Residue replacements in an antibody Fv designed against ribosomal protein eS24

The starting design is an antibody Fv of 228 residues that sits across a helix, the following loop and neighbouring strands of its target, the small ribosomal subunit protein eS24 from Euryarchaeota. All structures and outcomes described here come from computation, and none from experiment.

Target sequence: MELEIINERDNPLFNRKELNVKIIHDGGTPKISEIRDKLSALKSFKMDSFVVRSIETGYGKAESIGKVFVYADPKNMMKIEQQYILKRNGLIEEKKEEN

Starting design: VH: QVQLQQSGAELARPGASVKLSCKASGYTSTRDSTQWLKQRPGQGLEWIGAILPSLGIIKFTQKFKDKATLTADKSSTTAYMQLSSLASEDSAVYYCARGDLLPFGLDYWGQGTTLTVSS VL: QAVVTQESALTTSPGETVTLTCRSSTGPSTFYKQINWVQEKPDHLFTGLIGGNVDRVPGVPARFSGSLIGDKAALIITGAQTEDEAIYFCALLYEFLNVFGGGTKLTVL

Backbone model:
């Protein structure tokens, strides 16, 4: 799996960066946990400072577009993001699985 | 707490190779990377490189690109660094480190392995 | 080529607050760069203190904190103790590379 930031936008109202990430994979759409691990490793994002909000895979393609929000302050992220997004990213309760 | 146990002191001749090990114990994560550092007497720390086996990532500072090789045992929590074509400037204490906060963080450190390269 | 600069030495007294600074030639960033702080005590005893600019490593005393102040990263020791006498390294993490500063030797009376 390879990742490339294809564009980014600053959102100063929420003090975050909003990214579209191209995800090149040789199988089915990767899990959010795998994408998070690789983003943190590649871009030095703190695990508690960003969310993968959505993954959209083109029909019949081994490529996906991930929408990723990166926050300067994890406390702000915890206030701003909806609970289901935080759960999907393993950032709150619902026992995140080991990688 | 994570504990990193490094292999014992090494004595080598110029031109030889040596393989250093770093075994992690305690609570561990599948995201674990192992980072390697060099300290010569009276010198600061030099970062050599890192390996993250779960993602297939291996990276080096340019200075060490042709000097060091990093591997990890998939069935254990042990990482290895091989140093090749040893010279006197390779005499140093070598550390491994591991991060929980970031994949390449420096949260936990091994005790160091002393390498002496002598004629 | 990133360069990380730290004070070579600082002196403080027990109970005082001391701030160690770390400047990167590329400047601090909260998005694509992270600052780690590492303590070296005598006999080459290395321990991580702060990761991700501000996050204390589990088990590190609460008197240690990290922050970003202007174009610098800072390690703040609130109420220094004699056992805090050590060398403190700042490391800049950017795209898998860690670049170390020269270290600050902290003397506590």
């Amino acid at each position: 799996m390879e990742l490339e930031i294809i564009n980014e936008r600053d959102n100063p109202l929420f003090n975050r960066k909003e990214l579209n990430v191209k995800i090149i994979h040789d199988g089915g759409t990767p899990k959010i946990s795998e994408i998070r691990d690789k983003l943190s490793a590649l871009k030095s994002f703190k695990m508690d400072s960003f969310v993968v909000r959505s993954i959209e895979t083109g029909y019949g393609k081994a490529e996906s577009i991930g929408k990723v929000f990166v926050y300067a302050d994890p406390k702000n992220m915890m206030k701003i993001e909806q609970q289901y997004i935080l759960k999907r990213n393993g950032l709150i309760e619902e026992k995140k699985e080991e990688n | 707490q994570v504990q990193l146990q490094q292999s014992g002191a090494e004595l080598a001749r110029p031109g030889a190779s040596v393989k250093l090990s770093c075994k992690a114990s305690g609570y561990t994560s599948t995201r674990d990377s192992t980072q390697w550092l060099k300290q010569r007497p009276g010198q600061g720390l030099e970062w050599i490189g890192a390996i993250l086996p779960s993602l297939g990532i291996i990276k080096f500072t340019q200075k060490f690109k042709d000097k060091a090789t990093l591997t990890a045992d998939k069935s254990s929590t042990t990482a290895y660094m091989q140093l090749s074509s040893l010279a006197s400037e390779d005499s140093a204490v070598y550390y491994c480190a591991r991060g929980d906060l970031l994949p390449f963080g420096l949260d936990y450190w091994g005790q160091g392995t002393t390498l002496t390269v002598s004629s | 080529q990133a360069v990380v600069t730290q004070e070579s030495a600082l002196t403080t007294s027990p109970g005082e607050t001391v701030t160690l600074t770390c400047r990167s030639s590329t400047g601090p960033s909260t998005f694509y760069k992270q600052i780690n702080w590492v303590q070296e005590k005598p006999d080459h005893l290395f321990t991580g203190l702060i990761g991700g600019n501000v996050d204390r490593v589990p088990g590190v005393p609460a008197r240690f904190s990290g922050s970003l102040i202007g174009d610098k990263a800072a390690l703040i020791i609130t109420g220094a103790q004699t056992e805090d006498e050590a060398i403190y390294f700042c490391a800049l993490l950017y795209e898998f590379l860690n670049v170390f500063g020269g270290g600050t030797k902290l003397t506590v009376l």

Residues are numbered sequentially along each chain, without an antibody numbering scheme. Along the target helix, heavy-chain R31 forms a salt bridge with D37, heavy-chain L55 lies against D37 and K38, and heavy-chain P103 covers S40 and A41. In the target loop, S44 meets light-chain Q34, L93 and E95, while K46 pairs with light-chain D55 and hydrogen-bonds to the backbone of light-chain G52. Light-chain F31 and Y32 reach the strands around target K17. Each candidate is made from, and compared with, the best design so far, called the baseline.

Heavy-chain L55F+L101K is predicted to weaken binding to the target greatly. In the baseline, L55 of CDR-H2 rests on target D37 and K38, and L101 of CDR-H3 only grazes target M47. The candidate cannot be placed reliably, so its contacts are unknown. A rigid ring may fit poorly against the helix, or a charge may be costly near methionine, but the two effects cannot be separated.

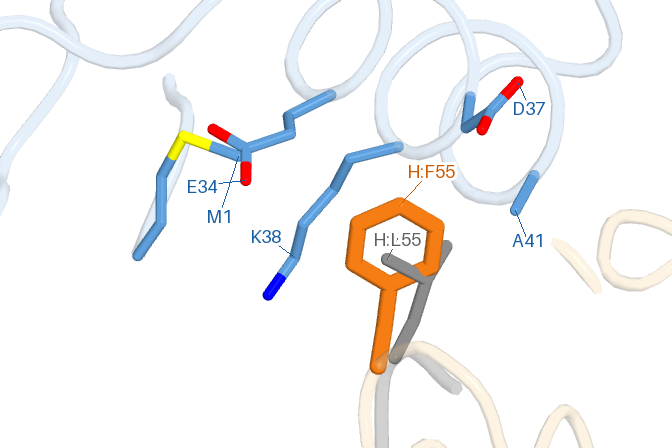
Heavy-chain L55F near target E34, D37, K38 and A41, with the old side chain in gray, the new one in orange and target residues in blue. Each close-up shows one of several predicted models, with close polar atoms joined by dashes; some don't hold up in repeat predictions, and the text doesn't count them.

The computed annotation for light-chain F31Y is strongly affinity-reducing. This CDR-L1 phenylalanine lies on a patch formed by target R16, K17, V70, Y71 and A72, and with tyrosine no dependable binding arrangement emerges. Since the only addition is a hydroxyl, the patch may lack either room or a hydrogen-bond partner at the tip of the ring.

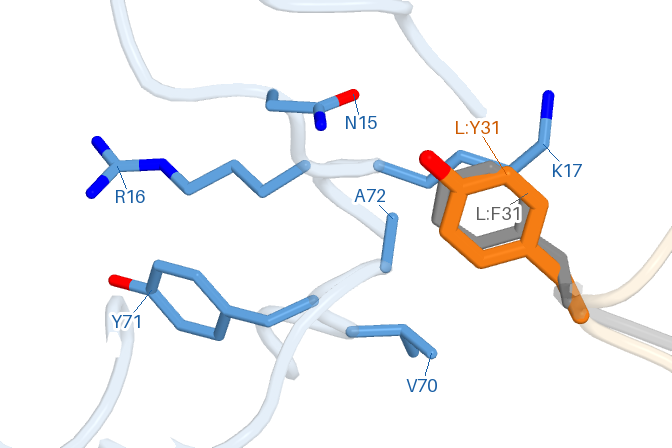
Light-chain F31Y beside target R16, K17, V70, Y71 and A72.

The heavy-chain L55K candidate is compared with the baseline, and its predicted binding is judged far worse. Leucine presses against target D37 and K38, whereas the lysine version has no well-defined position on the target. Lysine could in principle pair with the aspartate, but it would also approach the target's own lysine. An uncharged side chain covering both residues seems the better match.

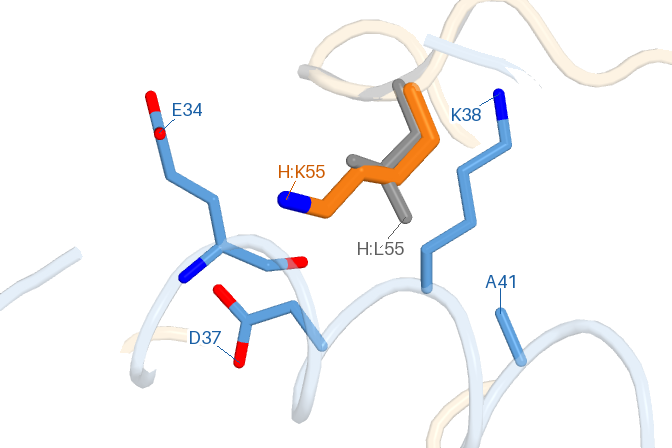
Heavy-chain L55K, overlaid on the baseline pose, with target E34, D37, K38 and A41.

As a variant of the baseline, heavy-chain L52W+I57M is expected to be a much weaker binder. Both CDR-H2 residues start at the edge of contact, L52 brushing target A41 and I57 brushing target A41 and L42. The modelled complex is too uncertain to show new contacts. Tryptophan may be too bulky here, although methionine could share responsibility. A light contact does not necessarily mean there is space to fill.

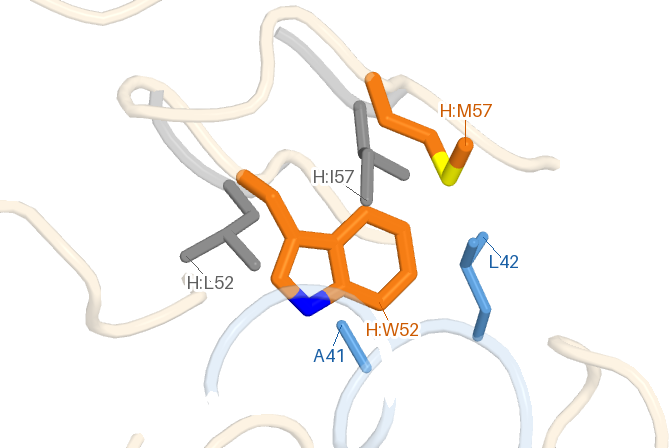
Heavy-chain L52W+I57M, overlaid on the baseline pose, with target A41 and L42.

What heavy-chain L55Y + light-chain F31T produces is much weaker predicted binding. The replacements disturb the packing on target D37 and K38 and the patch around target V70 at once, and no trustworthy placement results. Tyrosine adds bulk at the helix, while threonine offers the strands a smaller, more polar surface. Either could account for the loss.

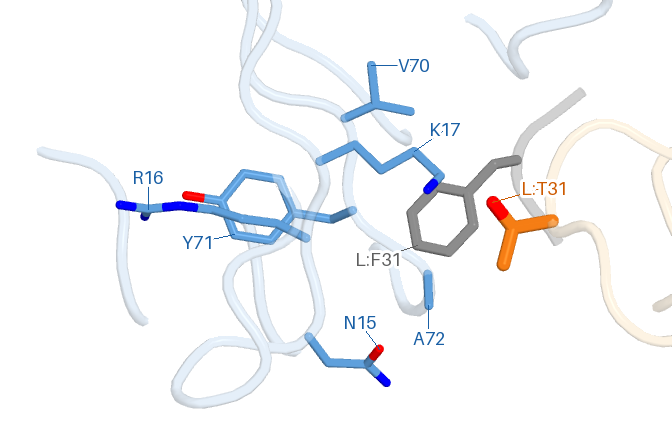
Light-chain F31T, overlaid on the baseline pose, with target R16, K17, V70, Y71 and A72.

When light-chain Y32L is introduced, the modelled complex is far weaker. The tyrosine hydrogen-bonds to target E8 and leans on target K17 and F45, while the leucine's contacts cannot be established. Leucine has neither the hydroxyl nor the reach of tyrosine, which suggests that this baseline depends on those interactions.

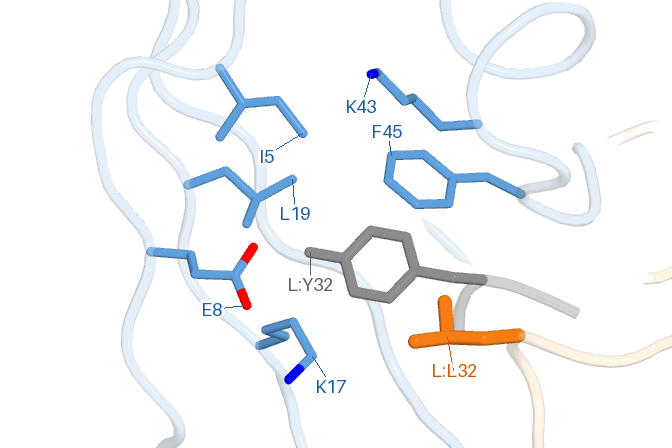
Light-chain Y32L among target I5, E8, K17, L19, K43 and F45.

Light-chain L93D is predicted to weaken binding severely. The CDR-L3 leucine sits against target S44, and with aspartate the Fv finds no convincing orientation. A plausible cause is the cost of stripping water from a carboxylate inside the interface, which a neighbouring serine would do little to repay.

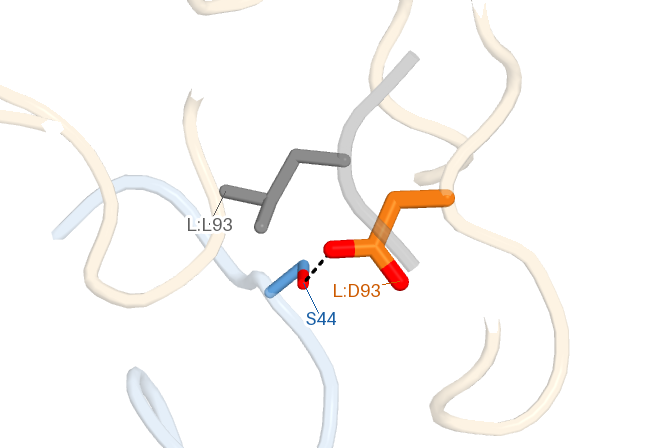
Light-chain L93D next to target S44.

For heavy-chain P103Q + light-chain F96Y, the computed effect is affinity-reducing. Proline covers target S40 and A41, but glutamine keeps no consistent contact. The tyrosine retains the phenylalanine's packing on target A41 and adds a hydrogen bond from its backbone to target S44. Losing the proline, with its restraint on the shape of CDR-H3, is the likelier cause, though neither replacement is tested alone.

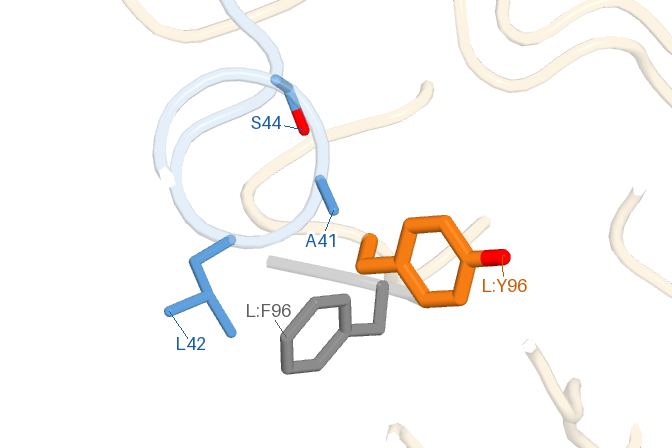
Light-chain F96Y with target A41, L42 and S44.

Set against the baseline, heavy-chain R31N is judged far worse in predicted binding. The CDR-H1 arginine forms a salt bridge with target D37 and lies along target M47. Asparagine is short and neutral, so it probably cannot fill either role, although the candidate's placement is too doubtful to confirm this. The starting design remains the baseline.

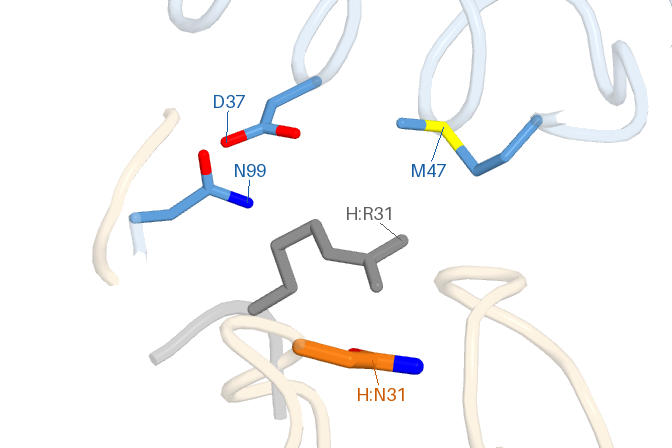
Heavy-chain R31N, overlaid on the baseline pose, with target D37 and M47.

Heavy-chain F104Q is expected to be a stronger binder than the baseline, and it is carried forward. Both side chains merely skim target A41, so local contacts do not explain the gain. Elsewhere, light-chain Y32 gains packing on target I5 and E8. The salt bridge from heavy-chain R31 to target D37 is lost, as are the packing of light-chain Q34 on target K46 and the backbone hydrogen bond from light-chain E95 to target S44. The replacement may act by changing how the whole Fv settles.

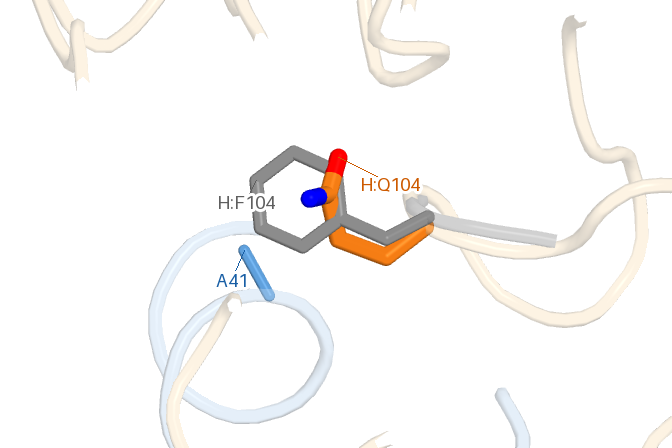
Heavy-chain F104Q near target A41.

What heavy-chain I57L+D100S produces is tighter predicted binding, and both replacements join the baseline. Isoleucine at 57 contacts target L42, whereas leucine reaches target K38 as well, perhaps because its branch lies farther from the backbone. Neither residue at 100 holds a steady contact, but removing a charge could reshape CDR-H3, so the credit cannot be assigned. Heavy-chain R31 regains its salt bridge with target D37, the heavy-chain L55 backbone hydrogen-bonds to target K38, and heavy-chain L101 meets target S40. In exchange, heavy-chain R31, L102 and P103 lose their packing on target M47, K46 and S40, respectively.

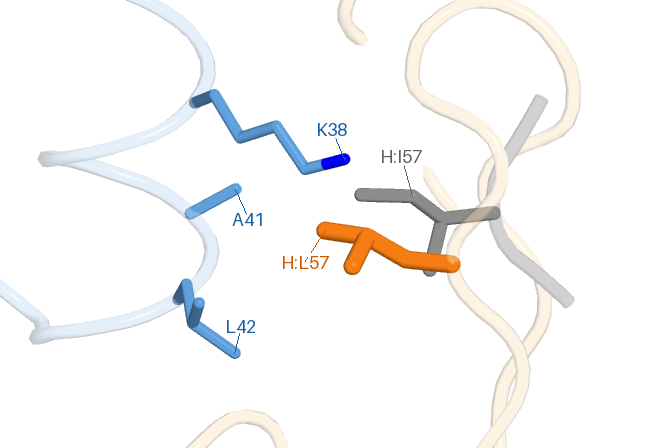
Heavy-chain I57L with target K38, A41 and L42.

When light-chain F31I+Y32D is introduced, the modelled complex is about as tight as before, and the baseline stands. Isoleucine keeps target V70 and A72, leaves R16, K17 and Y71, and picks up F45. Aspartate touches only target F45, giving up the tyrosine's packing on I5, E8 and K17 and its hydrogen bond to E8. Heavy-chain L101 also leaves target M47. The contacts do not explain why these losses cost so little. Possibly the current baseline relies less on CDR-L1 than the starting design does.

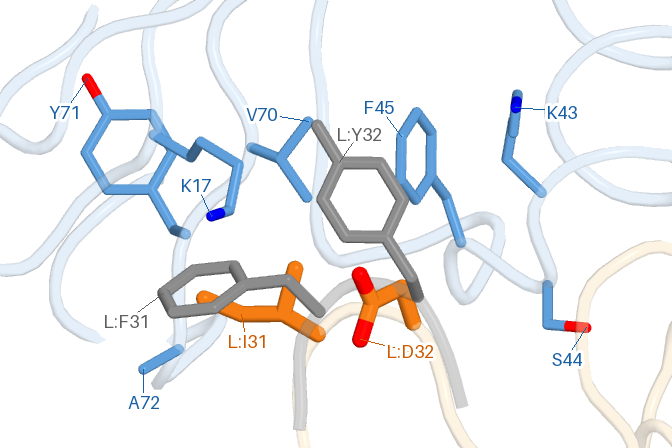
Light-chain F31I+Y32D with target K17, F45, V70, Y71 and A72.

Heavy-chain L102V + light-chain L93H is predicted to strengthen binding, and this candidate becomes the baseline. Valine preserves the leucine's contact with target M47. At light-chain 93, histidine keeps the backbone hydrogen bond to target S44, adds a side-chain hydrogen bond to it, and nestles against target A41 and S44. The light-chain Q34 backbone also bonds to that serine, while heavy-chain Q104 loses its hydrogen bonding to target S40 and heavy-chain L101 parts from target M47. Histidine can supply a polar partner without the full charge of aspartate, which may explain the gain, although the valine could contribute.

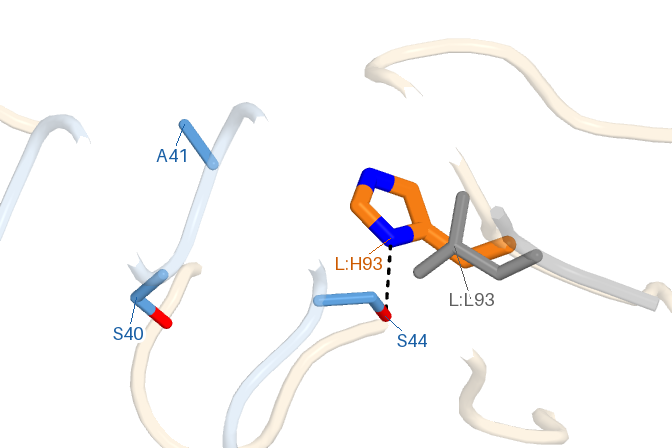
Light-chain L93H with target S40, A41 and S44.

Light-chain F31P is annotated by the computation as affinity-reducing and is not kept. Of the phenylalanine's partners, target K17, V70, Y71 and A72, proline retains only A72, while gaining a main-chain hydrogen bond with target K46. Light-chain Y32 now touches target V70 but loses its bond to E8, and light-chain Q34 loses its packing and backbone bond at target S44. New contacts between light-chain F96 and target L42 apparently do not compensate. Proline probably covers too little of the patch and alters the course of the loop.

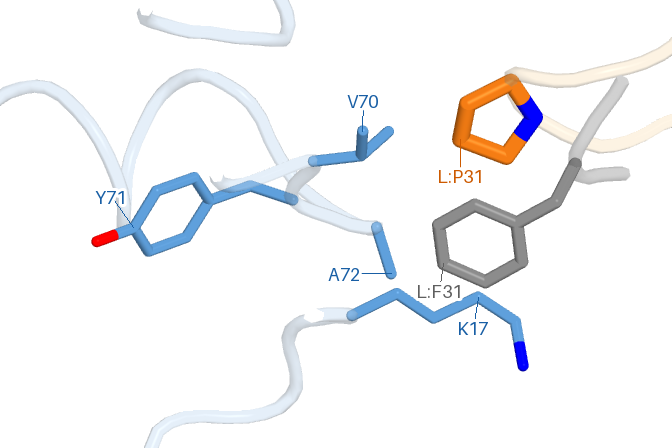
Light-chain F31P with target K17, V70, Y71 and A72.

Compared with the baseline, light-chain F31I+V54I is judged roughly equivalent in predicted binding and is not adopted. Isoleucine at 31 keeps target K17 and V70 and trades Y71 and A72 for F45, while light-chain Y32 slips off target K17. Position 54, in CDR-L2, makes no lasting contact in either form. The result suggests that, in this background, a sizeable aliphatic side chain can stand in for the ring at 31.

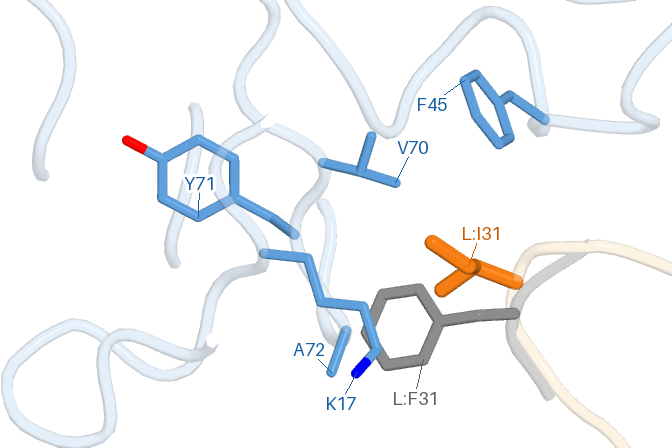
Light-chain F31I with target K17, F45, V70, Y71 and A72.

As a variant of the baseline, heavy-chain T30R + light-chain V54I is expected to bind about equally well, so the baseline is unchanged. Neither threonine nor arginine at 30 engages the target consistently, and isoleucine at 54 only just reaches target K46, which valine does not. Both positions appear too peripheral for these replacements to matter.

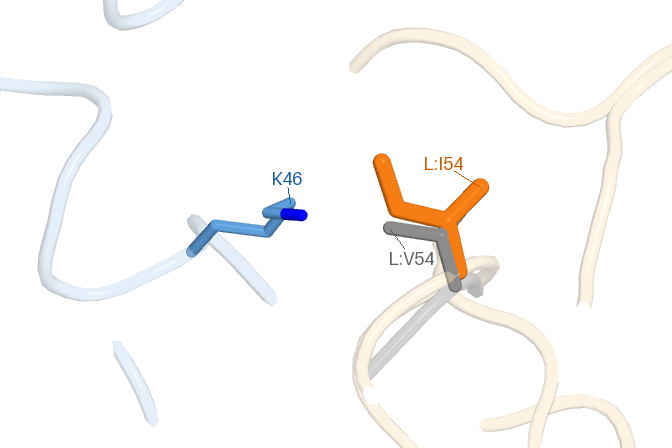
Light-chain V54I near target K46.

The best design overall carries heavy-chain I57L+D100S+L102V+F104Q and light-chain L93H. It is predicted to bind far better than the starting design, and its interface is modelled with confidence.

Final design: VH: QVQLQQSGAELARPGASVKLSCKASGYTSTRDSTQWLKQRPGQGLEWIGAILPSLGLIKFTQKFKDKATLTADKSSTTAYMQLSSLASEDSAVYYCARGSLVPQGLDYWGQGTTLTVSS VL: QAVVTQESALTTSPGETVTLTCRSSTGPSTFYKQINWVQEKPDHLFTGLIGGNVDRVPGVPARFSGSLIGDKAALIITGAQTEDEAIYFCALHYEFLNVFGGGTKLTVL

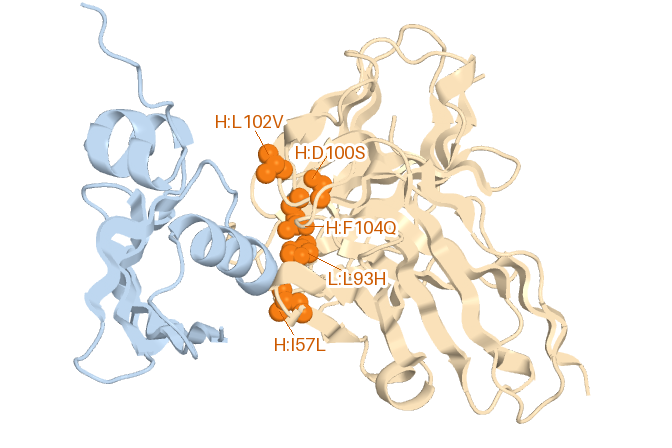
The whole final complex, with the target in pale blue, the binder in pale orange and side chains that differ from the start as orange spheres.

Along the target helix, the predictions favor arginine at heavy-chain 31 to pair with D37, and leucines at heavy-chain 55, 57 and 101 to cover D37, K38 and A41. In the rest of CDR-H3 they favor glutamine over phenylalanine at 104. Serine at 100, valine at 102 against target M47 and proline at 103 are supported only by paired replacements. At the target loop, the favored partners are polar: light-chain H93 and Q34 hydrogen-bond to S44, light-chain D55 and the G52 backbone hold K46, and light-chain E95 pairs with K43.

On the strands, the predictions favor a substantial nonpolar side chain at light-chain 31, either phenylalanine or, in the improved backgrounds, isoleucine. Tyrosine at light-chain 32 reaches target E8, although aspartate is tolerated there alongside light-chain F31I. Replacements disfavored on their own are light-chain F31Y, F31P, Y32L and L93D, and heavy-chain R31N and L55K. Aromatic residues at heavy-chain 52 or 55 also look unfavorable, but that evidence comes only from combinations.